Designing a minibinder against a Kentron UPF0235 protein

This site posed a problem of mixed chemistry. The target offered the edge of a β-strand, whose backbone could hydrogen-bond to a partner strand, with nonpolar and charged side chains close together around it. Any group buried there had to give up water, so a binder needed to match shape, polarity and charge at once.

The target was UPF0235 protein BECKG1743F_GA0114225_111922 from unclassified Candidatus Kentron, or possibly one domain of it: MPRDTLILEILVQPRANRNEVAGIHGDRLKIRVTAPPVEGKANEQIIKLLAKVFGVPKSHVMVLCGARSRNKRIGVRNPCIYPDWMKR

The starting design was a minibinder of 94 residues: GLPKSETFTLSADGNELTITVNFRENGGLWVKVVYKGRELIYFVSKSKRDRYVKFLEKYLPKLSEKEVKKLMKLADEDPEKFREAMEERVEKVQ

Predicted structure:
């Protein structure tokens, strides 16, 4: 069966008011998270957010690179829903 | 802006890999790579768009069979490294 992969370059804005996708900023998709800059918590919030956005289980969302950085590369396996900001 | 796309094809040993670029209203480019029924999708920013397209139009057709097979293997086995290999080649375009 085909296995689809979506790769996203992410810029993380920590300590924000809510978890949300803020849009494409330069080369990166900007994502706001409420977590402090402590590693792990921000990644967990990003994984949860993107899983919901793309309609996949959390196990299909993986941090490929930059786990300890605001600049992250994220893989999404078999996305089911494509959000409006990808269609524009 | 009007939706626009272009498709490019690599062939080796009876296999075909296609690269479709879709120009988006934000000036960037969504790249879709299809190989063996699998899709890889990634974004290319406006700042890198013109080099990326120039690579596909002018340099992609000039790749050796060995280079084509390397890219096909990456697309099949490691989509992230495929994307990296493409970016490395694009960065060398004048």
């Amino acid at each position: 069966m085909p296995r689809d992969t979506l790769i996203l370059e992410i810029l993380v804005q920590p300590r924000a008011n809510r978890n949300e996708v803020a849009g494409i900023h330069g080369d990166r998709l900007k994502i706001r998270v409420t977590a402090p800059p402590v590693e792990g918590k921000a990644n967990e919030q990003i994984i949860k957010l993107l899983a919901k956005v793309f309609g996949v289980p959390k196990s299909h969302v993986m941090v490929l690179c930059g786990a300890r950085s605001r600049n992250k590369r994220i893989g999404v396996r078999n996305p089911c829903i494509y959000p409006d900001w990808m269609k524009r | 802006g009007l939706p626009k796309s272009e498709t490019f094809t690599l062939s080796a040993d009876g296999n075909e890999l296609t690269i479709t670029v879709n120009f988006r209203e934000n000036g960037g480019l969504w790249v879709k790579v299809v190989y063996k029924g699998r899709e890889l999708i990634y974004f290319v920013s406006k700042s890198k768009r013109d080099r990326y397209v120039k690579f596909l139009e002018k340099y992609l057709p000039k790749l050796s069979e060995k280079e084509v097979k390397k890219l096909m293997k990456l697309a099949d086995e490691d989509p992230e490294k495929f994307r990296e290999a493409m970016e490395e080649r694009v960065e060398k375009v004048q």

All structures here were computed, and every verdict on binding was a prediction drawn from a modeled interface, not a measurement.

In the starting model, the binder's fourth strand paired with the target's N-terminal strand. Its second and third strands met the target's C-terminal end, and its third helix lay by target I7, E9, L64 and R73. Each trial made one replacement in the running best, initially this design.

Trial 1. Carrying L40K, the binder was predicted to attach to the target far less firmly. Binder L40, in the fourth strand, had rested against target T5 and I7, and with lysine no reliable bound structure emerged. A long, charged side chain was probably costly to bury beside isoleucine. The starting design remained the running best.

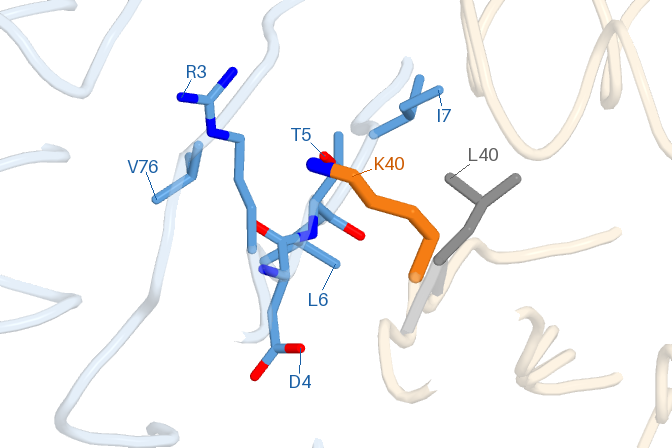
L40K laid onto the earlier design's pose near target T5, L6 and I7, with the old side chain gray, the new one orange and target residues blue. Throughout, dashed lines are the polar contacts of just the one model drawn; some don't hold up in repeat predictions, and the text doesn't count them.

Trial 2. P79S lowered the predicted affinity. Binder P79, in the third helix, had leaned on target T5, whereas the serine variant could not be placed with confidence. Serine lacks proline's nonpolar ring and its restraint on the backbone, and either loss might have mattered. Proline was kept.

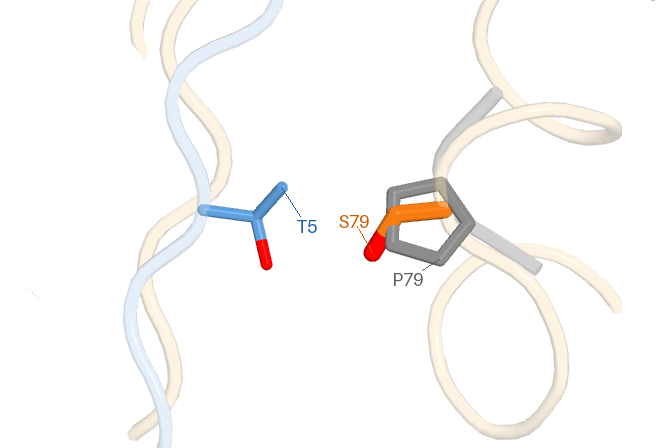
P79S beside target T5.

Trial 3. With L40Q engineered into it, the binder was expected to be a much looser partner. Leucine's contact with target T5 and I7 again gave way to an uncertain model. Glutamine is neutral, so charge alone seemed not to explain the lysine result; both side chains carried a polar tip well out from the backbone. Leucine stayed.

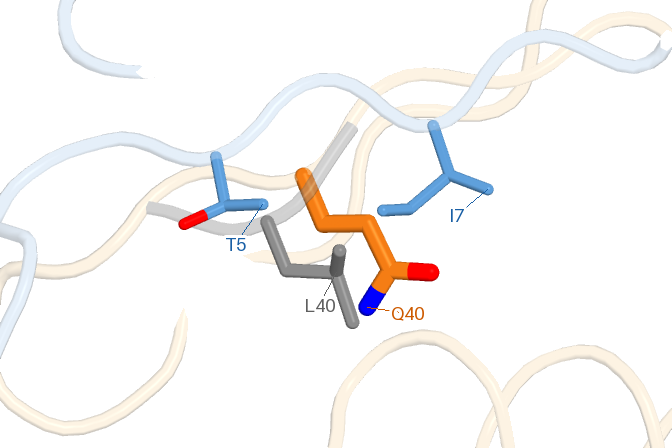
L40Q with target T5 and I7.

Trial 4. In comparison to the running best, the binder carrying L40F showed a large loss of predicted affinity and was set aside. Phenylalanine preserved the nonpolar character that leucine had presented to target T5 and I7, yet yielded no dependable complex. The space there was probably too confined for a rigid ring, making size as relevant as polarity.

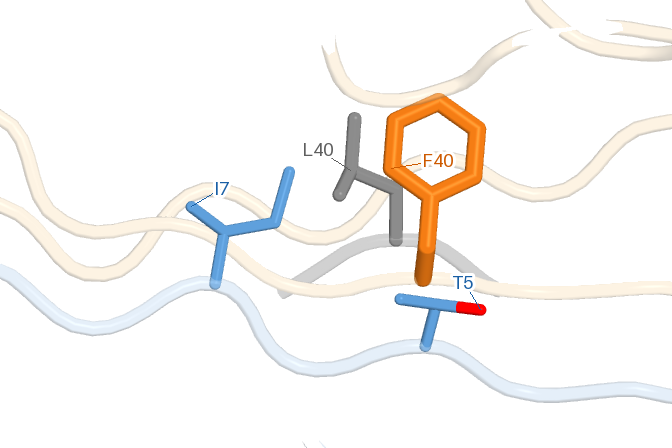
L40F next to target T5 and I7.

Trial 5. Variant R24L gave a steep fall in predicted affinity. Binder R24, in the second strand, had hydrogen-bonded to the backbone of target K87 and lain against R88. A leucine side chain cannot donate such a bond, which may have contributed, although the variant's placement was too uncertain to tell. Arginine was retained.

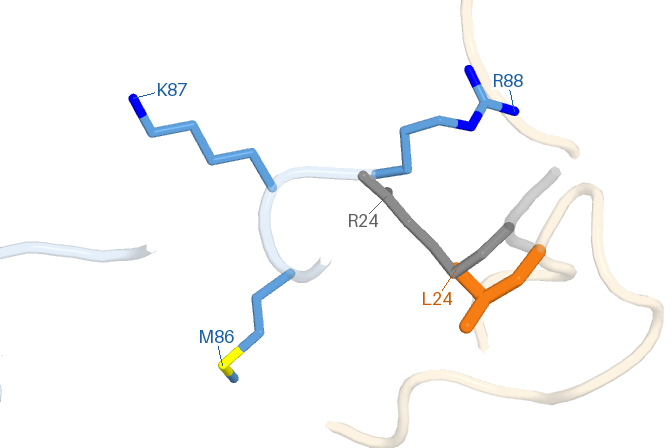
R24L near target M86, K87 and R88.

Trial 6. Carrying I41T, the binder was predicted to hold the target more firmly. Binder I41, in the fourth strand, had made backbone hydrogen bonds with target T5 and I7 and touched L6 and Y82. Threonine kept all but the Y82 contact, while the salt bridges from binder R83 to target E9 and binder E84 to target R73 disappeared. These losses did not explain the improvement. Threonine is β-branched and suits strands, and perhaps its smaller size fitted this one better. The variant became the running best.

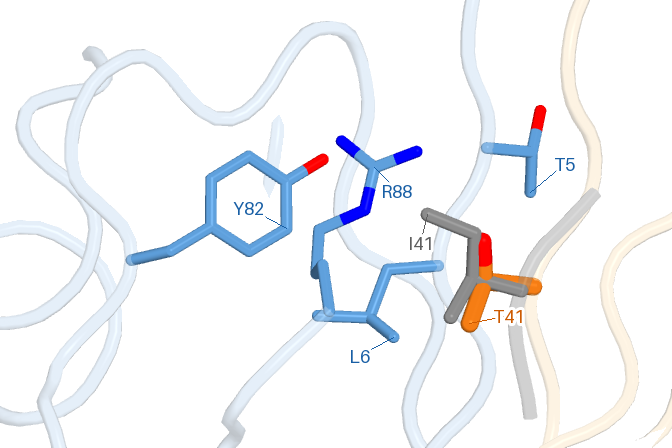
I41T among target T5, L6, Y82 and R88.

Trial 7. R24L, now made alongside T41, sharply lowered the predicted affinity again. In this running best, binder R24 only grazed target W85 and M86, yet the leucine variant had no trustworthy bound arrangement. Such faint contacts could not account for the effect; arginine may also have supported the binder's own structure. It stayed.

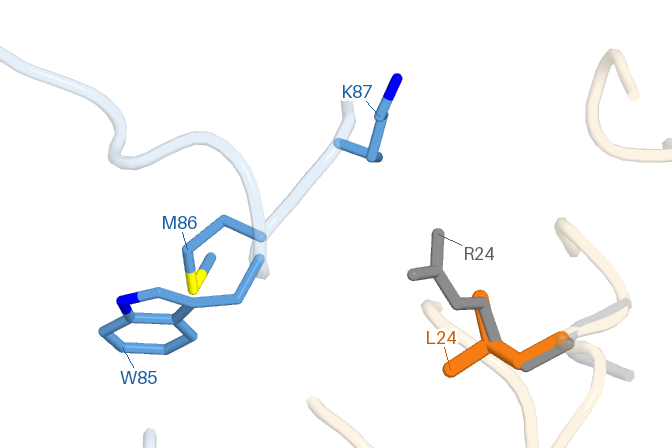
R24L laid onto the earlier design's pose, with target W85, M86 and K87.

Trial 8. With R83Q built in, the binder was expected to be an essentially unchanged partner. Binder R83, in the third helix, had lain against target I7 and R73, bringing positive charges together. Glutamine removed that repulsion, and binder E84 regained its salt bridge with target R73, but the new side chain merely brushed target I7 and E9. Better electrostatics may have been offset by poorer packing. The replacement was not adopted.

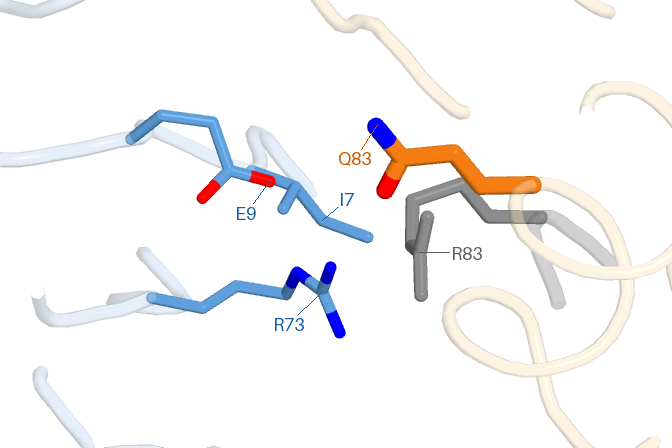
R83Q with target I7, E9 and R73.

Trial 9. Relative to the running best, the binder carrying E39W showed a loss of predicted affinity. Binder E39, in the fourth strand, had paired with the backbone of target T5 and hydrogen-bonded through its own backbone to target D4, despite their shared negative charge. Tryptophan kept the pairing and still touched D4, but lost that hydrogen bond. Binder R24 gained a hydrogen bond to target K87, as did binder S45 and S47 to target D27, while binder P79 and R83 left target T5 and R73, respectively. Removing a like charge was apparently insufficient with so bulky a substitute. Glutamate remained.

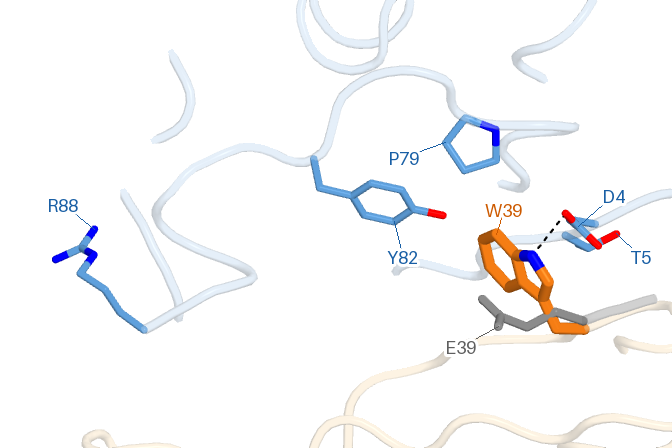
E39W near target D4, T5, Y82 and R88.

Trial 10. Variant W30V left predicted affinity about level. Binder W30, in the third strand, had rested on target M86, whereas the shorter valine made no lasting contact. Binder F43 now reached M86, and binder E80 shifted its packing from target I7 to R73. Phenylalanine may have compensated by covering the methionine. With no clear advantage in the change, tryptophan was kept.

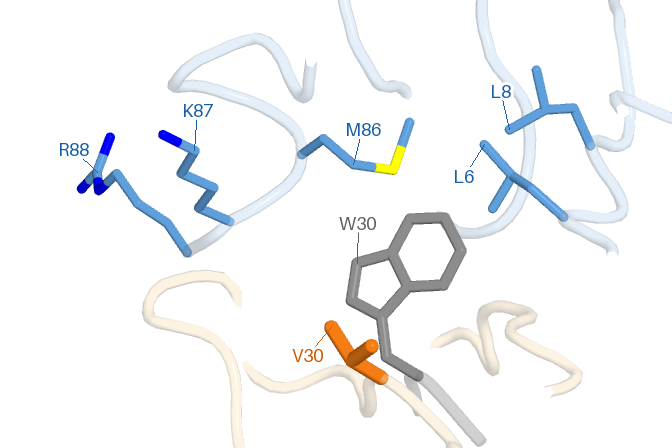
W30V with target L6, L8 and M86.

Trial 11. Carrying R24P, the binder was predicted to attach less firmly. Arginine's light touch on target W85 and M86 became an equally faint touch on R88, so the contacts explained little. Proline lacks a backbone NH and generally suits strands poorly, but leucine had also fared badly, suggesting that the loss of arginine itself mattered. The running best stood.

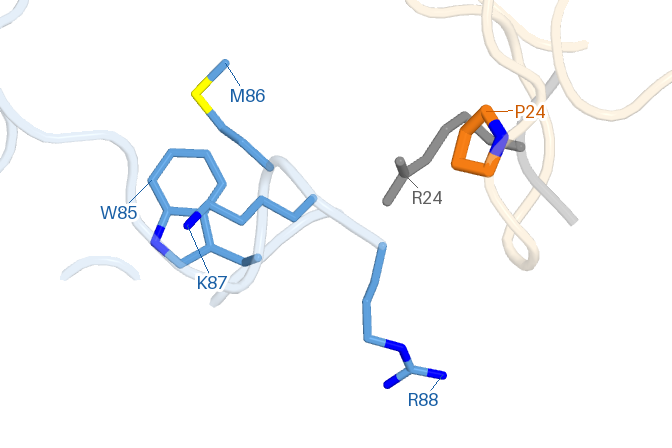
R24P beside target W85, M86, K87 and R88.

Trial 12. E80Q reduced the predicted affinity. Binder E80, in the third helix, had touched target I7 and formed a salt bridge with R73. Neutral glutamine lay against target L64 and R73 without that bridge. Binder R83 and E84 recovered their bridges to target E9 and R73, but binder R38 and P79 lost contact with target R3 and T5. A polar amide without a charge was perhaps a poor compromise on this partly nonpolar patch. Glutamate stayed.

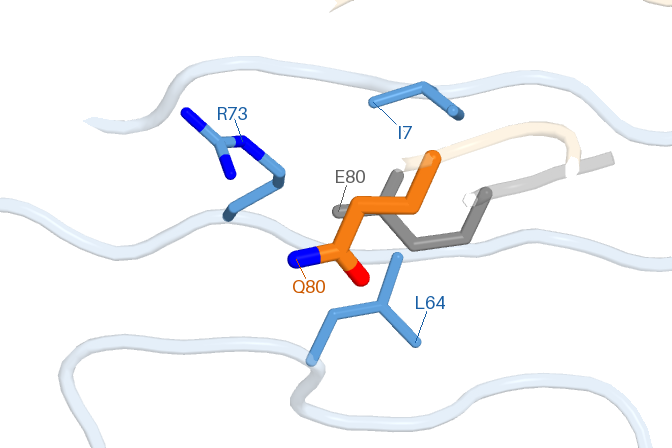
E80Q with target I7, L64 and R73.

Trial 13. With E80I introduced, the binder was expected to be about as tight a partner as before. Isoleucine gave up glutamate's contacts with target I7 and R73 and settled on L64, while binder R83 left target R73 and bridged to E9. The salt bridge from position 80 thus appeared replaceable, possibly by hydrophobic contact that glutamine had supplied less well. The running best was unchanged.

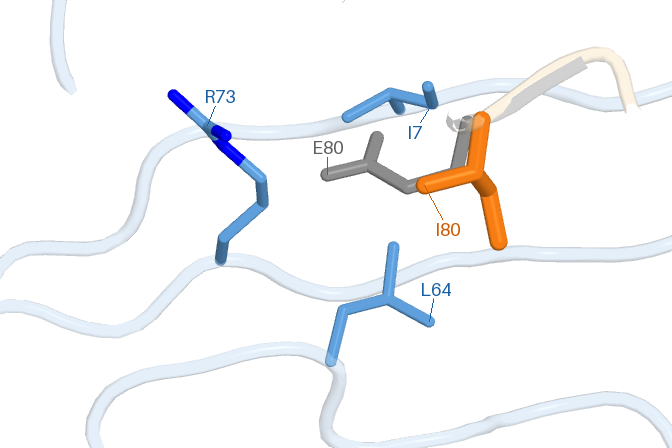
E80I near target I7, L64 and R73.

Trial 14. Compared with the running best, the binder carrying T41W showed lower predicted affinity. Like threonine, tryptophan paired with the backbone of target T5 and I7 and touched L6, so the contacts offered no explanation. Together with threonine's advantage over isoleucine, the result suggested a preference for a small side chain. Threonine was retained.

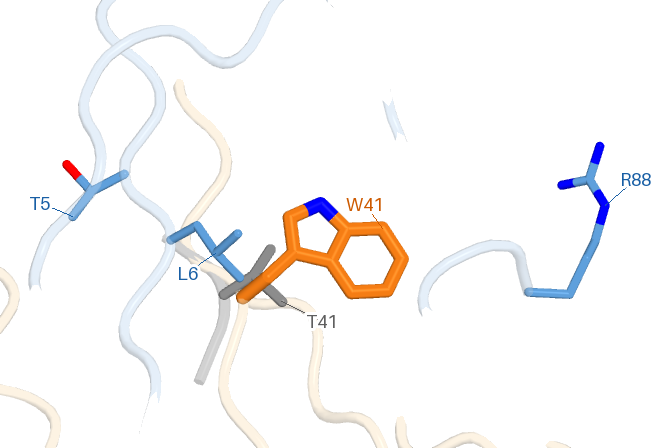
T41W beside target T5, L6 and R88.

Trial 15. Variant L40T came out near parity in predicted affinity. Threonine only skimmed target T5 and I7, where leucine had made close contact. Binder N26 gained a hydrogen bond to the backbone of target G26, binder D76 formed a salt bridge with target R3, and binder E80 left target I7. A compact, strand-favoring residue seemed tolerable where longer or bulkier ones had not been, although the new contacts may have compensated and those earlier variants had lacked T41. Leucine was kept.

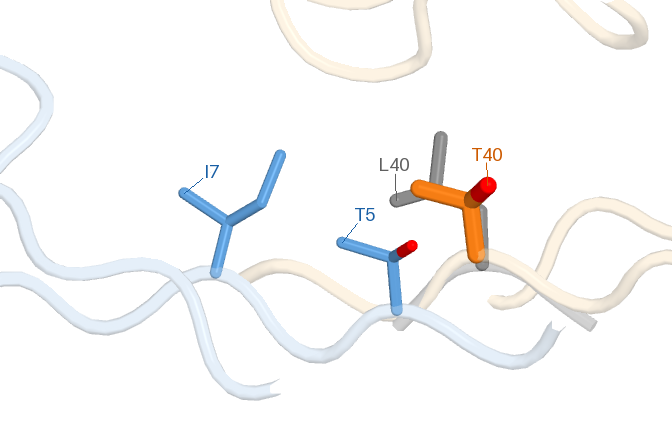
L40T with target T5 and I7.

Trial 16. Carrying E39T, the binder was predicted to attach far more firmly. Threonine removed the negative charge beside target D4 while still touching and hydrogen-bonding to it, and the backbone pairing with target T5 now extended to R3. Elsewhere, binder R24 bonded to the backbone of target M86 and lay against K87, binder E25 met target R88, and binder R83 lost its packing with target R73. Unlike tryptophan, threonine probably combined charge relief with a size and polarity suited to this spot. The variant became the running best.

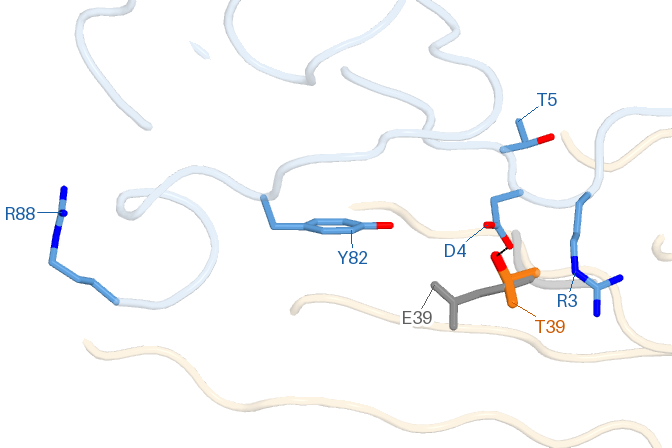
E39T among target R3, D4 and T5.

Trial 17. R38H brought the predicted affinity down. Binder R38, in the fourth strand, had stretched along target M1 and R3, whereas histidine touched only R3. The hydrogen bond from binder R24 to target M86 also vanished, as did the contacts of binder W30 with target W85 and binder P79 with target M1. Arginine's reach probably helped to seat the target's N-terminus, and it was retained.

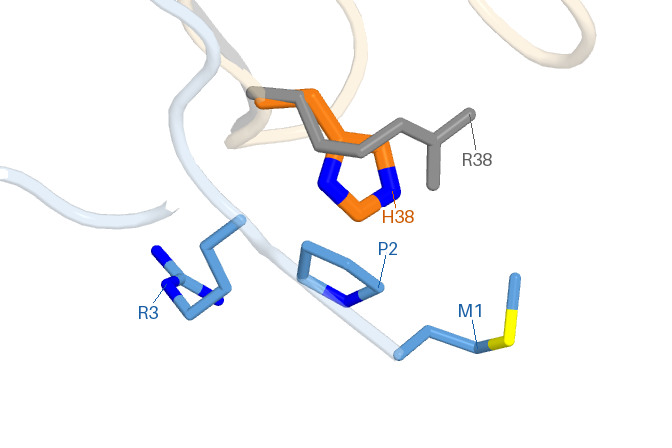
R38H with target M1, P2 and R3.

Trial 18. With R83M engineered into it, the binder was expected to be a tighter partner. In the running best, binder R83 touched target I7 and bridged to E9, but sat near the like charge of R73. Methionine gave up the bridge and lay against both I7 and R73. Like glutamine, it removed the repulsion, but its nonpolar chain apparently preserved the packing too, though the two were tried in different designs. The replacement was carried forward.

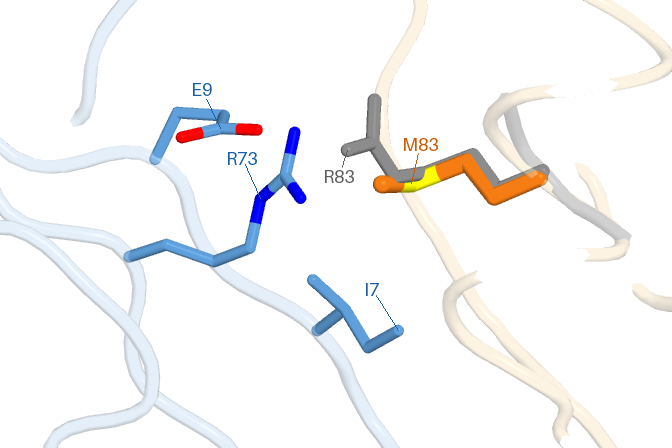
R83M with target I7, E9 and R73.

The best design overall combined I41T, E39T and R83M. Its modeled interface was confident, and its predicted binding was far better than that of the starting design.

Its sequence was: GLPKSETFTLSADGNELTITVNFRENGGLWVKVVYKGRTLTYFVSKSKRDRYVKFLEKYLPKLSEKEVKKLMKLADEDPEKFMEAMEERVEKVQ

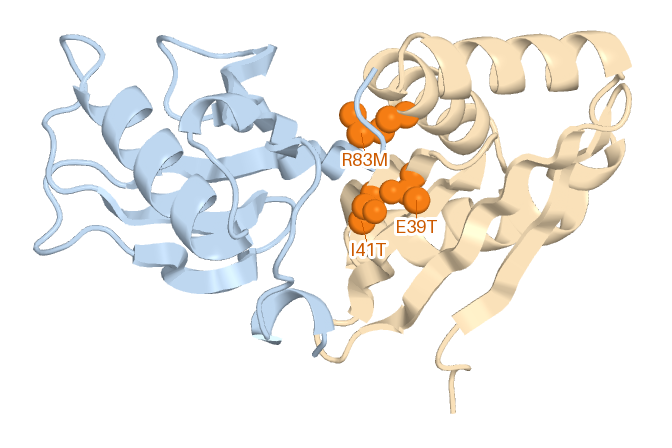
The whole final complex, with the target pale blue, the binder pale orange and the side chains that differ from the start as orange spheres.

The predictions favored a binder whose strand paired with the backbone of target R3, T5 and I7. Along that strand, they preferred the long arginine at binder position 38, small, neutral threonines at 39 and 41, and leucine at 40, where threonine was also tolerated. On the helix, they favored proline at 79, glutamate or isoleucine at 80, and methionine at 83 against target I7 and R73, with binder E84 bridging to R73. At the target's C-terminal end, they favored arginine at binder position 24, which finally bonded to the backbone of target M86 and K87. Binder W30 lay against target L8, I24, W85 and M86 in the final model, though it had seemed dispensable earlier.

The predictions weighed against aromatic bulk at binder positions 39 to 41, long polar side chains at 40, glutamine at 80, and giving up R24, R38 or P79 for the substitutes tried. Removing a like charge near target D4 or R73 was favored only when the new side chain also suited the local surface.